Near the end of one helix, the target carries an arginine surrounded by other positive side chains, and that crowded charge sets the character of the whole site. The target is a transcriptional regulator of the ArsR family from Coprothermobacter, and the chain shown may be only one domain of it. ArsR-family proteins are typically DNA-binding repressors.

Target: MSDYSNEQLLKDEMLVCNLADFFDIFGDTSRIKILLALHDKSLPVSSIAELTGLSASAVSHHLSLLRGRRVVKVERKGKYRVYELDDDHVSSVLKMAISHIQEVK

Starting antibody Fv, heavy chain (HC) then light chain (LC): VH: QVQLVQSGAEVKKPGASVKVSCKASGYTFTYFIMHWVRQAPGQGLEWMGTIEPYFGYPNYAQKFQGRVSMTRDTSTSTVYMELSSLRYEDTAVYYCAREMEPPPDNPDLAVDFVLGYWGQGTLVTVSS VL: QSVLTQPASVSGSPGQSITISCTGTSSDVRNFNSVSWYQQHPGKAPKLMIYEVDERASGVSSRFSGSKSGNTASLTISGLQAEDEADYYCFSYLSNYPYVFGGGTKLTVL

This is the structural model for those sequences.
């Protein structure tokens, strides 16, 4: 019964590829630092660079990737771009992963 | 120097598909989002969508959702726009355009959505 | 529903200044956060002139300037020349996704 839903998901090659691509967002230490810096915050490139220890060029590159995938969104304050997480799904994935990693054994 | 060179003009029948290419050079291809914009004869500019070239992730204008596919090939530094189920109204010049880079002295300056570099355009004519 | 409105045409004589407006026309367009301006000669691709309301693109003459007041952005061309005869488009990100071009303004130099 629930196998009907799981079997259909496995046969959906487009969905499986897109899901793998979504998790690739998290497979880079620099991108993880940027996403954590943006947790409940709206920040410009220079502030993200300071918090993460990354160069402004590297931060800008990663933000362009993340914006292109709708993982972050941009707002304007005067002439400056301010970035934040686009929705709470990314934050939720990070929280679940952190909880799993922090499990004591 | 940044260059965007598009494929040649095409003539298609209604109901067919067309695939336009845009070959990029003079910069790191995967660092910048590429936009597609079209212009029907005697009309204004119309935004169609983007392709993020590192992962190949597209975003489409709602009007084109379901008819357009934007892809890329990192080995040739080329982006593609394919439009299916062509109608007479799809007759237009199709442009690729790359976002501007931030000025080195002011990396916080907002240059996203700023289309700094344009291809020469590709005329697609839909006629019977 | 959100539309950027430009006058269909403007004209001026050589040496004069002219202004092209770009106005948000719906209640959903309250603040332009970023406005860019593109020049297009017949048969050519658009060329970026002004971005972020008032920043000149590299290589663009100081005769071109931009400004914004409320929901209206303006492109001003001083010392008008025959080569300025072209179509001009504003472009902005609105609070409602996606990106939107204005309808375009034909500049005629008399």
């Amino acid at each position: 019964m629930s196998d009907y839903s799981n079997e259909q998901l496995l046969k959906d090659e487009m969905l499986v590829c897109n899901l793998a691509d979504f998790f690739d967002i998290f497979g880079d230490t620099s991108r993880i630092k940027i996403l954590l810096a943006l947790h409940d915050k709206s920040l410009p490139v220079s502030s993200i660079a300071e918090l993460t220890g990354l160069s402004a060029s590297a931060v800008s590159h990663h933000l362009s990737l993340l914006r292109g995938r709708r993982v972050v969104k941009v707002e304007r304050k005067g002439k400056y771009r301010v970035y934040e997480l686009d929705d709470d799904h990314v934050s939720s994935v990070l929280k679940m992963a952190i909880s799993h990693i922090q499990e004591v054994k | 120097q940044v260059q965007l060179v598009q494929s040649g003009a095409e003539v298609k029948k209604p109901g067919a598909s067309v695939k336009v290419s845009c070959k990029a050079s003079g910069y790191t291809f995967t660092y910048f989002i590429m936009h597609w914009v079209r212009q029907a004869p005697g009309q204004g500019l119309e935004w169609m969508g983007t392709i993020e070239p590192y992962f190949g992730y597209p975003n489409y204008a709602q009007k084109f959702q379901g008819r357009v596919s934007m892809t890329r090939d990192t080995s040739t530094s080329t982006v593609y726009m394919e439009l299916s189920s062509l109608r007479y109204e799809d007759t237009a010049v199709y442009y690729c355009a790359r976002e501007m880079e931030p000025p080195p002295d002011n990396p916080d300056l907002a240059v996203d959505f700023v289309l700094g570099y344009w291809g020469q355009g590709t005329l697609v004519t839909v006629s019977s | 529903q959100s539309v950027l409105t430009q006058p269909a045409s403007v004209s001026g004589s050589p040496g004069q200044s002219i202004t092209i407006s770009c106005t948000g026309t719906s209640s959903d367009v309250r603040n332009f956060n970023s406005v860019s301006w593109y020049q297009q000669h017949p048969g050519k691709a658009p060329k970026l002139m002004i971005y972020e309301v008032d920043e000149r693109a590299s290589g663009v003459s100081s005769r071109f300037s931009g400004s914004k007041s409320g929901n209206t952005a303006s492109l001003t061309i001083s010392g008008l020349q025959a080569e300025d005869e072209a179509d001009y488009y504003c472009f902005s990100y609105l609070s409602n996704y996606p990106y939107v071009f204005g309808g375009g303004t034909k500049l005629t130099v008399l």

The structures and the outcomes below are all computed, and none has been measured. Residues are numbered sequentially along each chain. The arginine is Arg67, and Arg69, Arg70, Arg76 and Arg81 lie around it on the target. Leu65 and Val74 add greasy patches, while Asp21 and Asp24 supply some negative charge. The starting design has no reliably modelled position on this surface. Each step swaps residues in the current lead, the best-ranked design so far.

## Step 1: HC I33Y/D108N

I33Y, in CDR-H1, and D108N, in CDR-H3, come out ahead of the start in the prediction, and both are carried forward. Tyr33 now rests on the target's Ser64 and hydrogen-bonds to its backbone. Asn108 reaches Pro44, Ser46 and Tyr80, with hydrogen bonds to Ser46, to the backbones of Val45 and Ser46, and between its own backbone and that of Arg81. A neutral amide probably suits this polar pocket, but the two swaps arrive together, so neither earns sole credit.

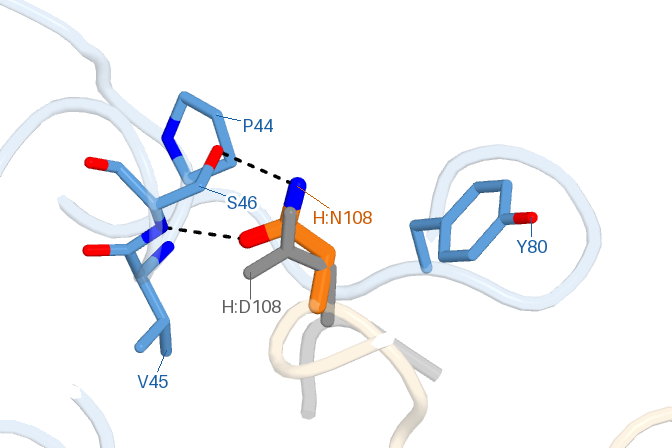
Close-up of HC D108N, with the old side chain in gray, the new one in orange, and the target's Pro44, Val45, Ser46 and Tyr80 in blue. The close-ups each come from a single predicted structure, whose polar contacts are dashed; the description keeps to bonds found in a majority of the models.

## Step 2: HC Y54F/N108I

Y54F and N108I together rank far worse than the current lead, which stays as it is. In the lead, Tyr54 of CDR-H2 lies against the target's Leu65, and Asn108 holds its hydrogen bonds around Ser46. With the pair in place, the model no longer settles on a dependable position. Isoleucine's side chain cannot hydrogen-bond, a likely handicap at 108, though the share due to Y54F is unknown.

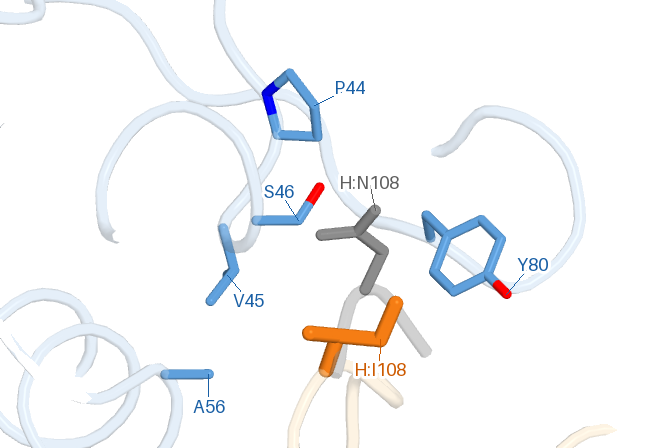
Close-up of HC N108I beside the target's Pro44, Val45, Ser46, Ala56 and Tyr80.

## Step 3: HC F55H/LC Y93D

F55H in CDR-H2 and Y93D in CDR-L3 underperform the lead by a wide margin in silico, and neither is kept. Phe55 had been resting on the target's Ile25, Leu65 and Arg69, while LC Tyr93 had no lasting contact. The new pair has no trustworthy placement, so the contacts cannot say which swap does the harm.

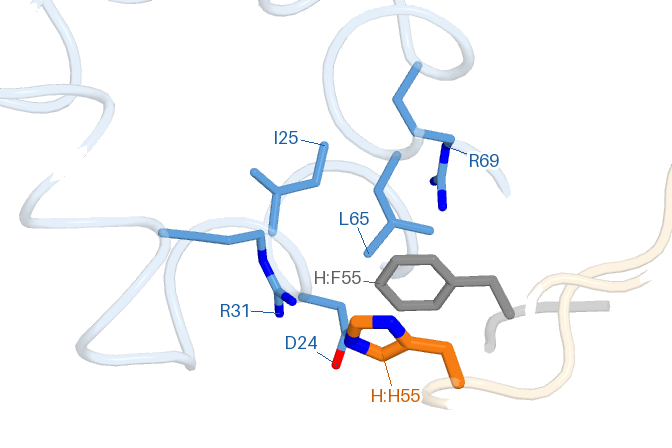
Close-up of HC F55H beside the target's Asp24, Ile25, Arg31, Leu65 and Arg69.

## Step 4: HC N108D/D112G

With N108D and D112G, both in CDR-H3, computed binding goes down sharply, and the lead is unchanged. Asn108 gives up its amide for a charged group, and Asp112 gives up salt bridges to the target's Arg67 and Arg81. Glycine has no charge to offer those arginines, which may explain part of the drop. No reliable pose remains to show more.

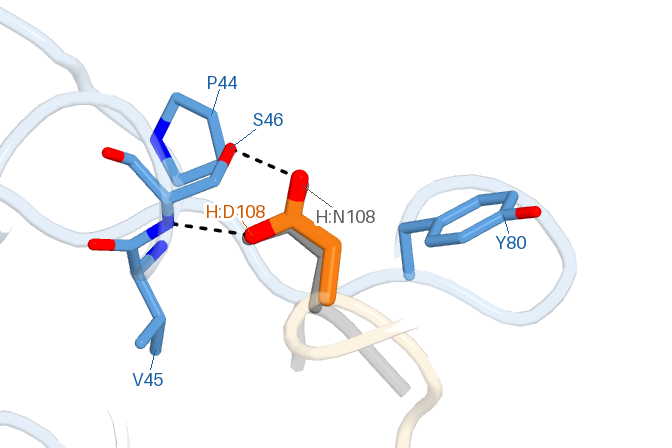
Close-up of HC N108D beside the target's Pro44, Val45, Ser46 and Tyr80.

## Step 5: HC F113Y/LC D54T

F113Y in CDR-H3 and D54T in CDR-L2 fall far behind in the prediction, so the lead stands. HC Phe113 makes no lasting contact beforehand, whereas LC Asp54 forms a salt bridge with the target's Lys79. Threonine is uncharged and cannot replace that bridge, a plausible cost, although the swaps are not tested apart and the new pose is unclear.

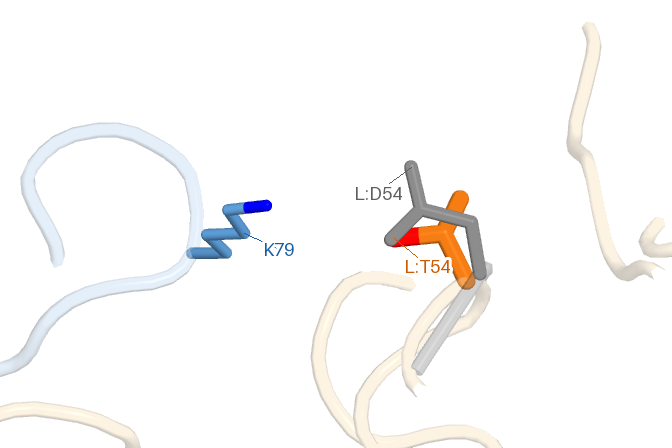
Close-up of LC D54T beside the target's Lys79.

## Step 6: HC Y54D/Y57F

Y54D and Y57F, neighbors in CDR-H2, rank worse than the lead and are dropped. Tyr54 had covered the target's Leu65, and Tyr57 had only grazed Gly68 and Arg69. A charged aspartate is probably a poor partner for leucine, but the pose is too uncertain to confirm it or to judge Y57F.

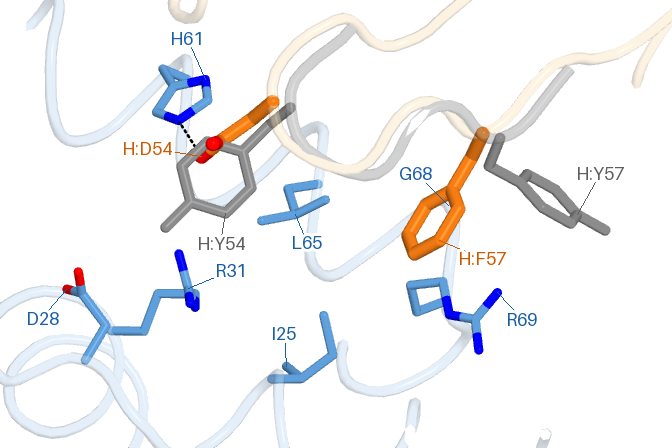
Close-up of HC Y54D/Y57F beside the target's Ile25, Asp28, Arg31, His61, Leu65, Gly68 and Arg69.

## Step 7: HC F55H/P102T/V114I

F55H, P102T and V114I underperform the current lead in silico, and none is carried forward. This time there is a pose to read. His55 keeps Arg69 but loses Ile25 and Leu65. Thr102 lightly meets Arg81 where Pro102 had brushed Ser60, and residue 114 has no lasting contact either way. LC Ser34 picks up a hydrogen bond to Arg76. With three swaps at once, the cause stays open.

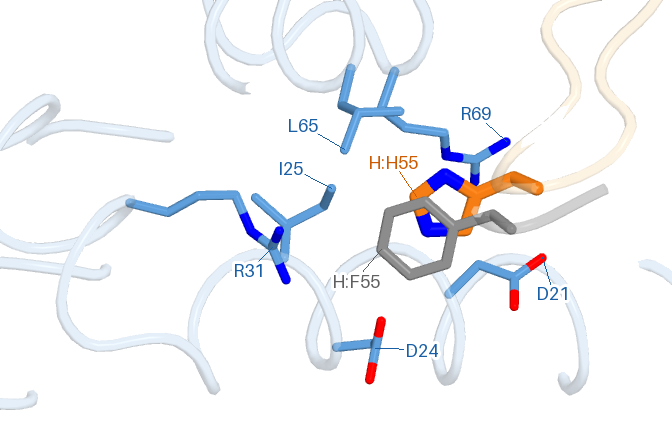
Close-up of HC F55H beside the target's Asp21, Asp24, Ile25, Arg31, Leu65 and Arg69.

## Step 8: HC F55Q/Y57R

F55Q and Y57R send computed binding far down, and the lead holds. Phe55's contacts with Ile25, Leu65 and Arg69 and Tyr57's light touch on Gly68 and Arg69 give way to an unresolved pose. Arg57 would bring positive charge toward the target's Arg69, and like charges repel, so that swap is a reasonable suspect, though not an isolated one.

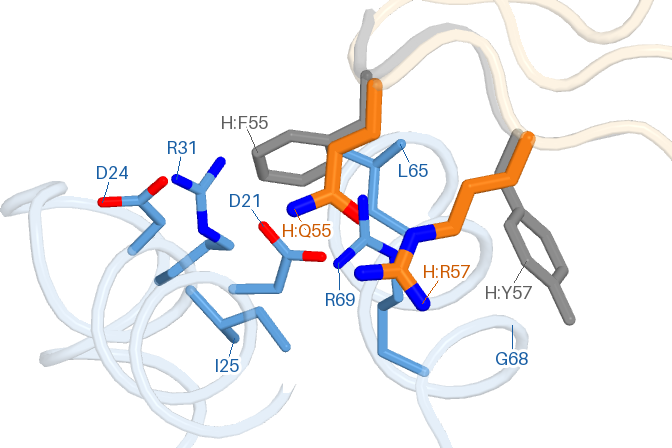
Close-up of HC F55Q/Y57R, laid onto the earlier design's pose, beside the target's Asp21, Asp24, Ile25, Arg31, Leu65, Gly68 and Arg69.

## Step 9: HC N108D/LC S34F

N108D, now paired with S34F in CDR-L1, ranks far worse than the lead, which is kept. Asn108 has its network around Ser46 and Arg81 to lose, while LC Ser34 only skims Arg76. As in step 4, a charged aspartate seems unable to stand in for the neutral amide, but the bulkier phenylalanine could also contribute.

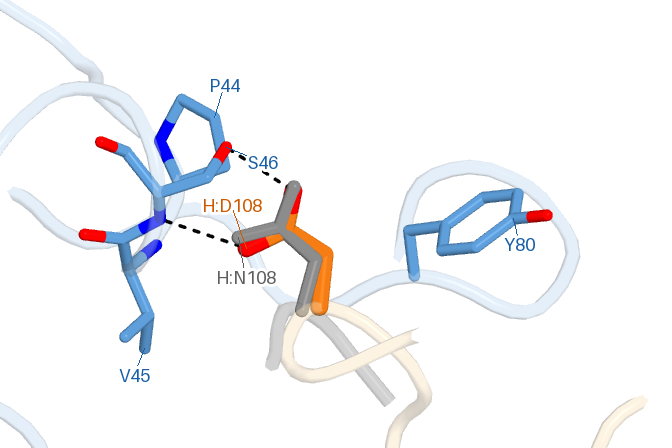
Close-up of HC N108D beside the target's Pro44, Val45, Ser46 and Tyr80.

## Step 10: HC D112N/LC E52P

D112N in CDR-H3 and E52P in CDR-L2 come out far behind in the prediction, leaving the lead in place. HC Asp112 bridges the target's Arg67 and Arg81, and LC Glu52 bridges Arg76. Both swaps replace a negative side chain with a neutral one on a strongly positive surface, which likely hurts, though their shares cannot be separated.

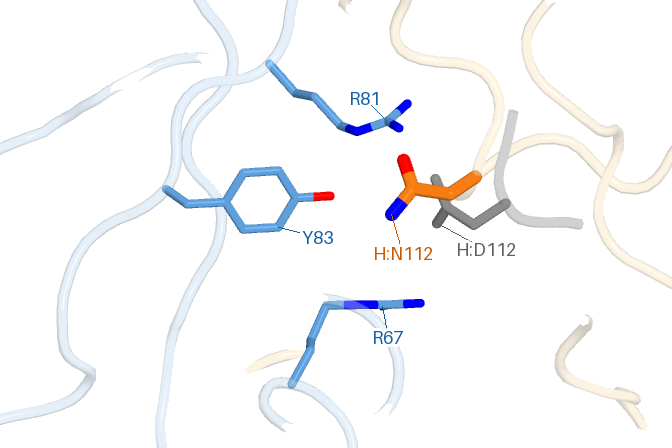
Close-up of HC D112N beside the target's Arg67, Arg81 and Tyr83.

## Step 11: HC Y31W/E52Q

Y31W in CDR-H1 and E52Q in CDR-H2 rank worse than the lead, and both are set aside. Trp31 still lies on the target's His61, as Tyr31 did, and Gln52 still lies on Leu65, as Glu52 did. The contacts do not explain the drop.

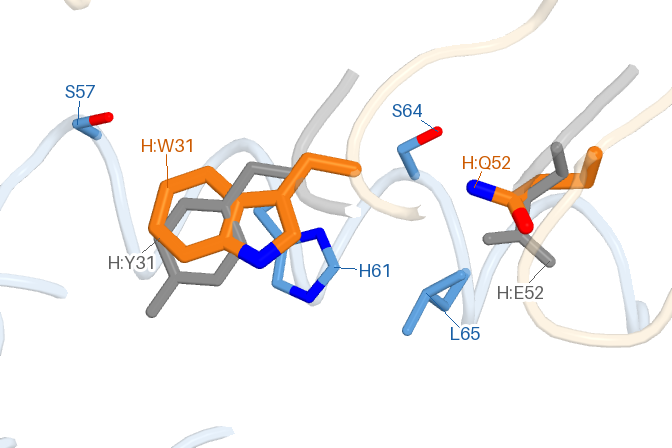
Close-up of HC Y31W/E52Q beside the target's Ser57, His61, Ser64 and Leu65.

## Step 12: HC T30P/P107E

T30P in CDR-H1 and P107E in CDR-H3 lower computed binding by a large margin, so the lead does not change. Thr30 merely brushes His61, but Pro107 sits against the target's Ala56. A charged glutamate is probably a poor match for that small, apolar side chain. The model offers no firm pose to test the idea.

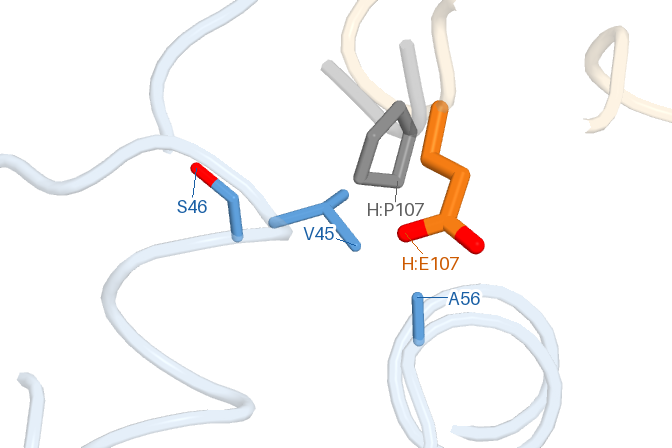
Close-up of HC P107E beside the target's Val45, Ser46 and Ala56.

## Step 13: HC Y33I/F55H/P102T

Y33I, F55H and P102T outperform the current lead in silico, and all three are carried forward. Position 33 returns to its starting isoleucine and only lightly meets Ser64, Arg67 and Gly68. His55 now lies against Asp21, Asp24 and Arg69 and hydrogen-bonds to Asp24, while Thr102 hydrogen-bonds to Ser60. Nearby, HC Glu52 reaches Gly68, Asn59 hydrogen-bonds to Gly68's backbone, and Glu99 forms a salt bridge with Arg67. Histidine's polarity may suit the acidic pair, yet F55H falls behind in steps 3 and 7, so its value seems to depend on its companions.

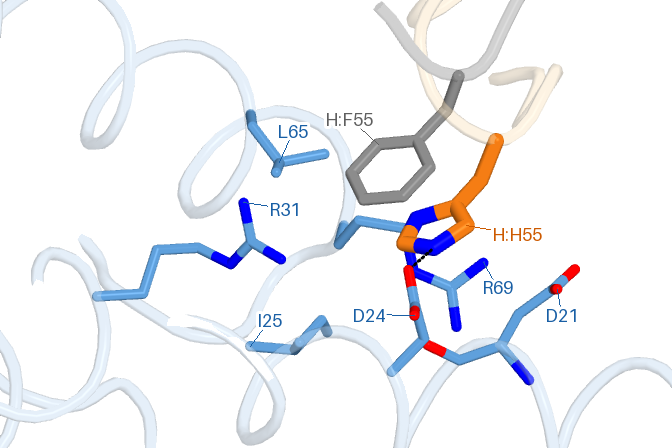
Close-up of HC F55H beside the target's Asp21, Asp24, Ile25, Arg31, Leu65 and Arg69.

## Step 14: HC E52S/V114E

E52S and V114E rank far worse than the new lead, and neither stays. Glu52 covers the target's Leu65 and Gly68, while Val114 has no lasting contact. Serine is much shorter and probably covers less, but V114E may matter too, and the pose is lost.

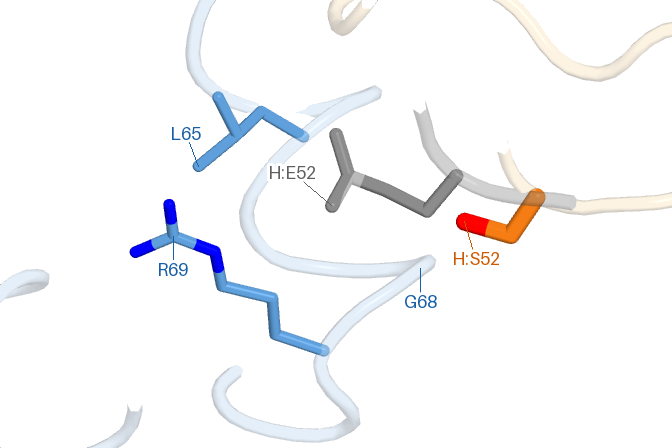
Close-up of HC E52S beside the target's Leu65, Gly68 and Arg69.

## Step 15: HC E52D/H55Y

E52D and H55Y, both in CDR-H2, underperform by a wide margin in silico, and the lead remains. Aspartate keeps the charge of Glu52 but is shorter, so it may not cover Leu65 and Gly68 as well. His55 has its hydrogen bond to Asp24 at stake. No dependable pose shows what tyrosine does instead.

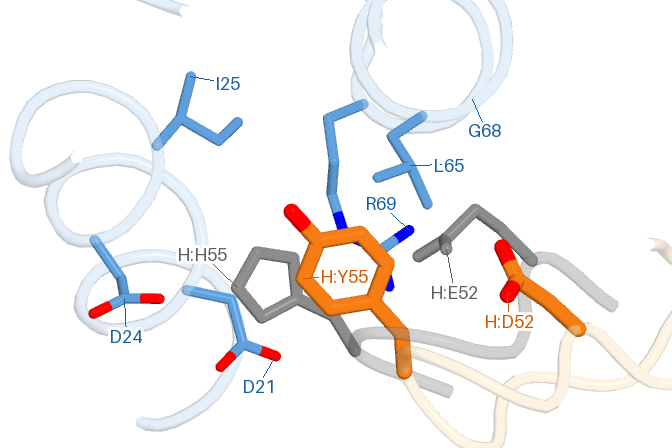
Close-up of HC E52D/H55Y beside the target's Asp21, Asp24, Ile25, Leu65, Gly68 and Arg69.

## Step 16: HC A110L/G116A

A110L and G116A, both in CDR-H3, come out ahead in the prediction and join the lead. Ala110 touches only Arg81, while Leu110 spans Val74, Arg76 and Arg81. Residue 116 has no lasting contact before or after. Asp112 shifts its packing from Arg81 to Val74, Thr102 now rests on Ser60, and Asn108 lets go of Pro44. Leucine's larger apolar surface is the likelier source of the gain.

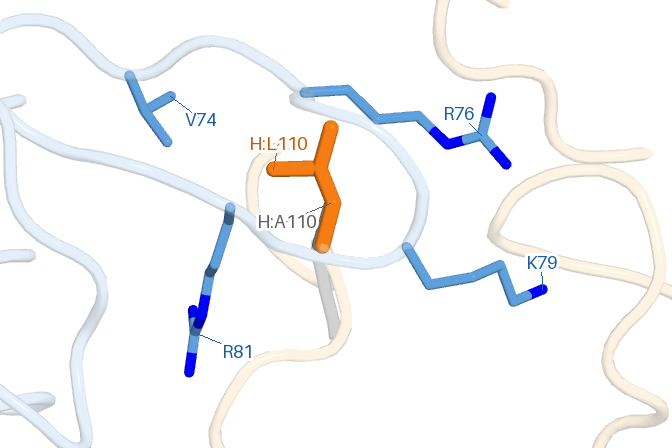
Close-up of HC A110L beside the target's Val74, Arg76, Lys79 and Arg81.

## Step 17: LC Y93D/P98I

Y93D and P98I, both in CDR-L3, rank better than the current lead and are kept. Tyr93 gives up a hydrogen bond to Val74's backbone, and Asp93 makes no lasting contact. Ile98 lightly touches Arg70. Elsewhere, LC Asn33 rests on Glu75 and hydrogen-bonds to Arg76's backbone, and the backbone of HC Asp112 hydrogen-bonds to Arg67, while HC Phe113 leaves Arg67 and Val74. These mixed changes do not clearly explain the gain.

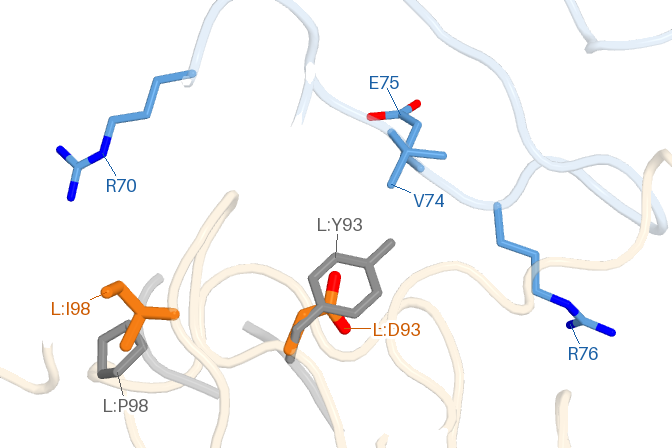
Close-up of LC Y93D/P98I beside the target's Arg70, Val74, Glu75 and Arg76.

The design from step 17 is the best overall, and it ranks far better than the start. It differs by HC F55H/P102T/D108N/A110L/G116A and LC Y93D/P98I.

Final design, HC then LC: VH: QVQLVQSGAEVKKPGASVKVSCKASGYTFTYFIMHWVRQAPGQGLEWMGTIEPYHGYPNYAQKFQGRVSMTRDTSTSTVYMELSSLRYEDTAVYYCAREMETPPDNPNLLVDFVLAYWGQGTLVTVSS VL: QSVLTQPASVSGSPGQSITISCTGTSSDVRNFNSVSWYQQHPGKAPKLMIYEVDERASGVSSRFSGSKSGNTASLTISGLQAEDEADYYCFSDLSNYIYVFGGGTKLTVL

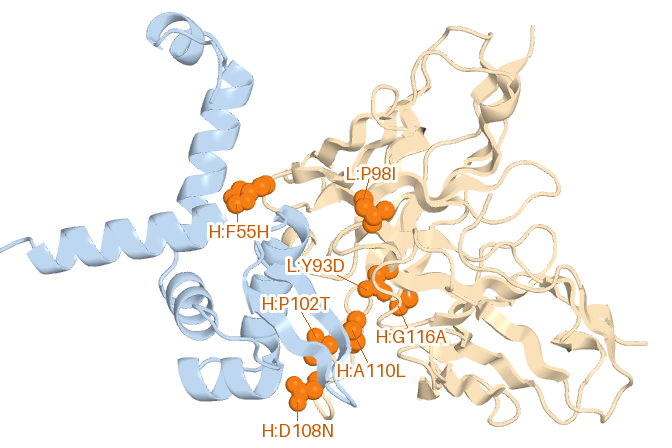
The whole final complex, with the target in pale blue, the binder in pale orange, and the side chains that differ from the start as orange spheres.

## What this target wants from a binder

The predictions favor negative charge against the arginines. HC Asp112 bridges Arg67 and Arg81, HC Glu99 bridges Arg67, and LC Glu52 bridges Arg76. Both neutral replacements at HC 112 fall far behind, though always with a partner swap.

HC 108 favors a neutral amide that can hydrogen-bond around Ser46. Aspartate fails there twice and isoleucine once, again in pairs. HC 110 favors a larger apolar side chain over Val74, and HC Pro107 suits Ala56.

In CDR-H2, Tyr54 and Glu52 cover Leu65, and every swap tried at either position ranks lower in company. HC 55 is more conditional: histidine can engage Asp21 and Asp24, but only one of its three combinations comes out ahead.

LC Tyr97 lies across Arg67, Arg70, Val72 and Asp86, with hydrogen bonds as well. It is never swapped, so its importance is inferred from contacts alone.

The predictions advise against removing acids that face arginines, placing charge against Leu65 or Ala56, and adding positive charge near Arg69.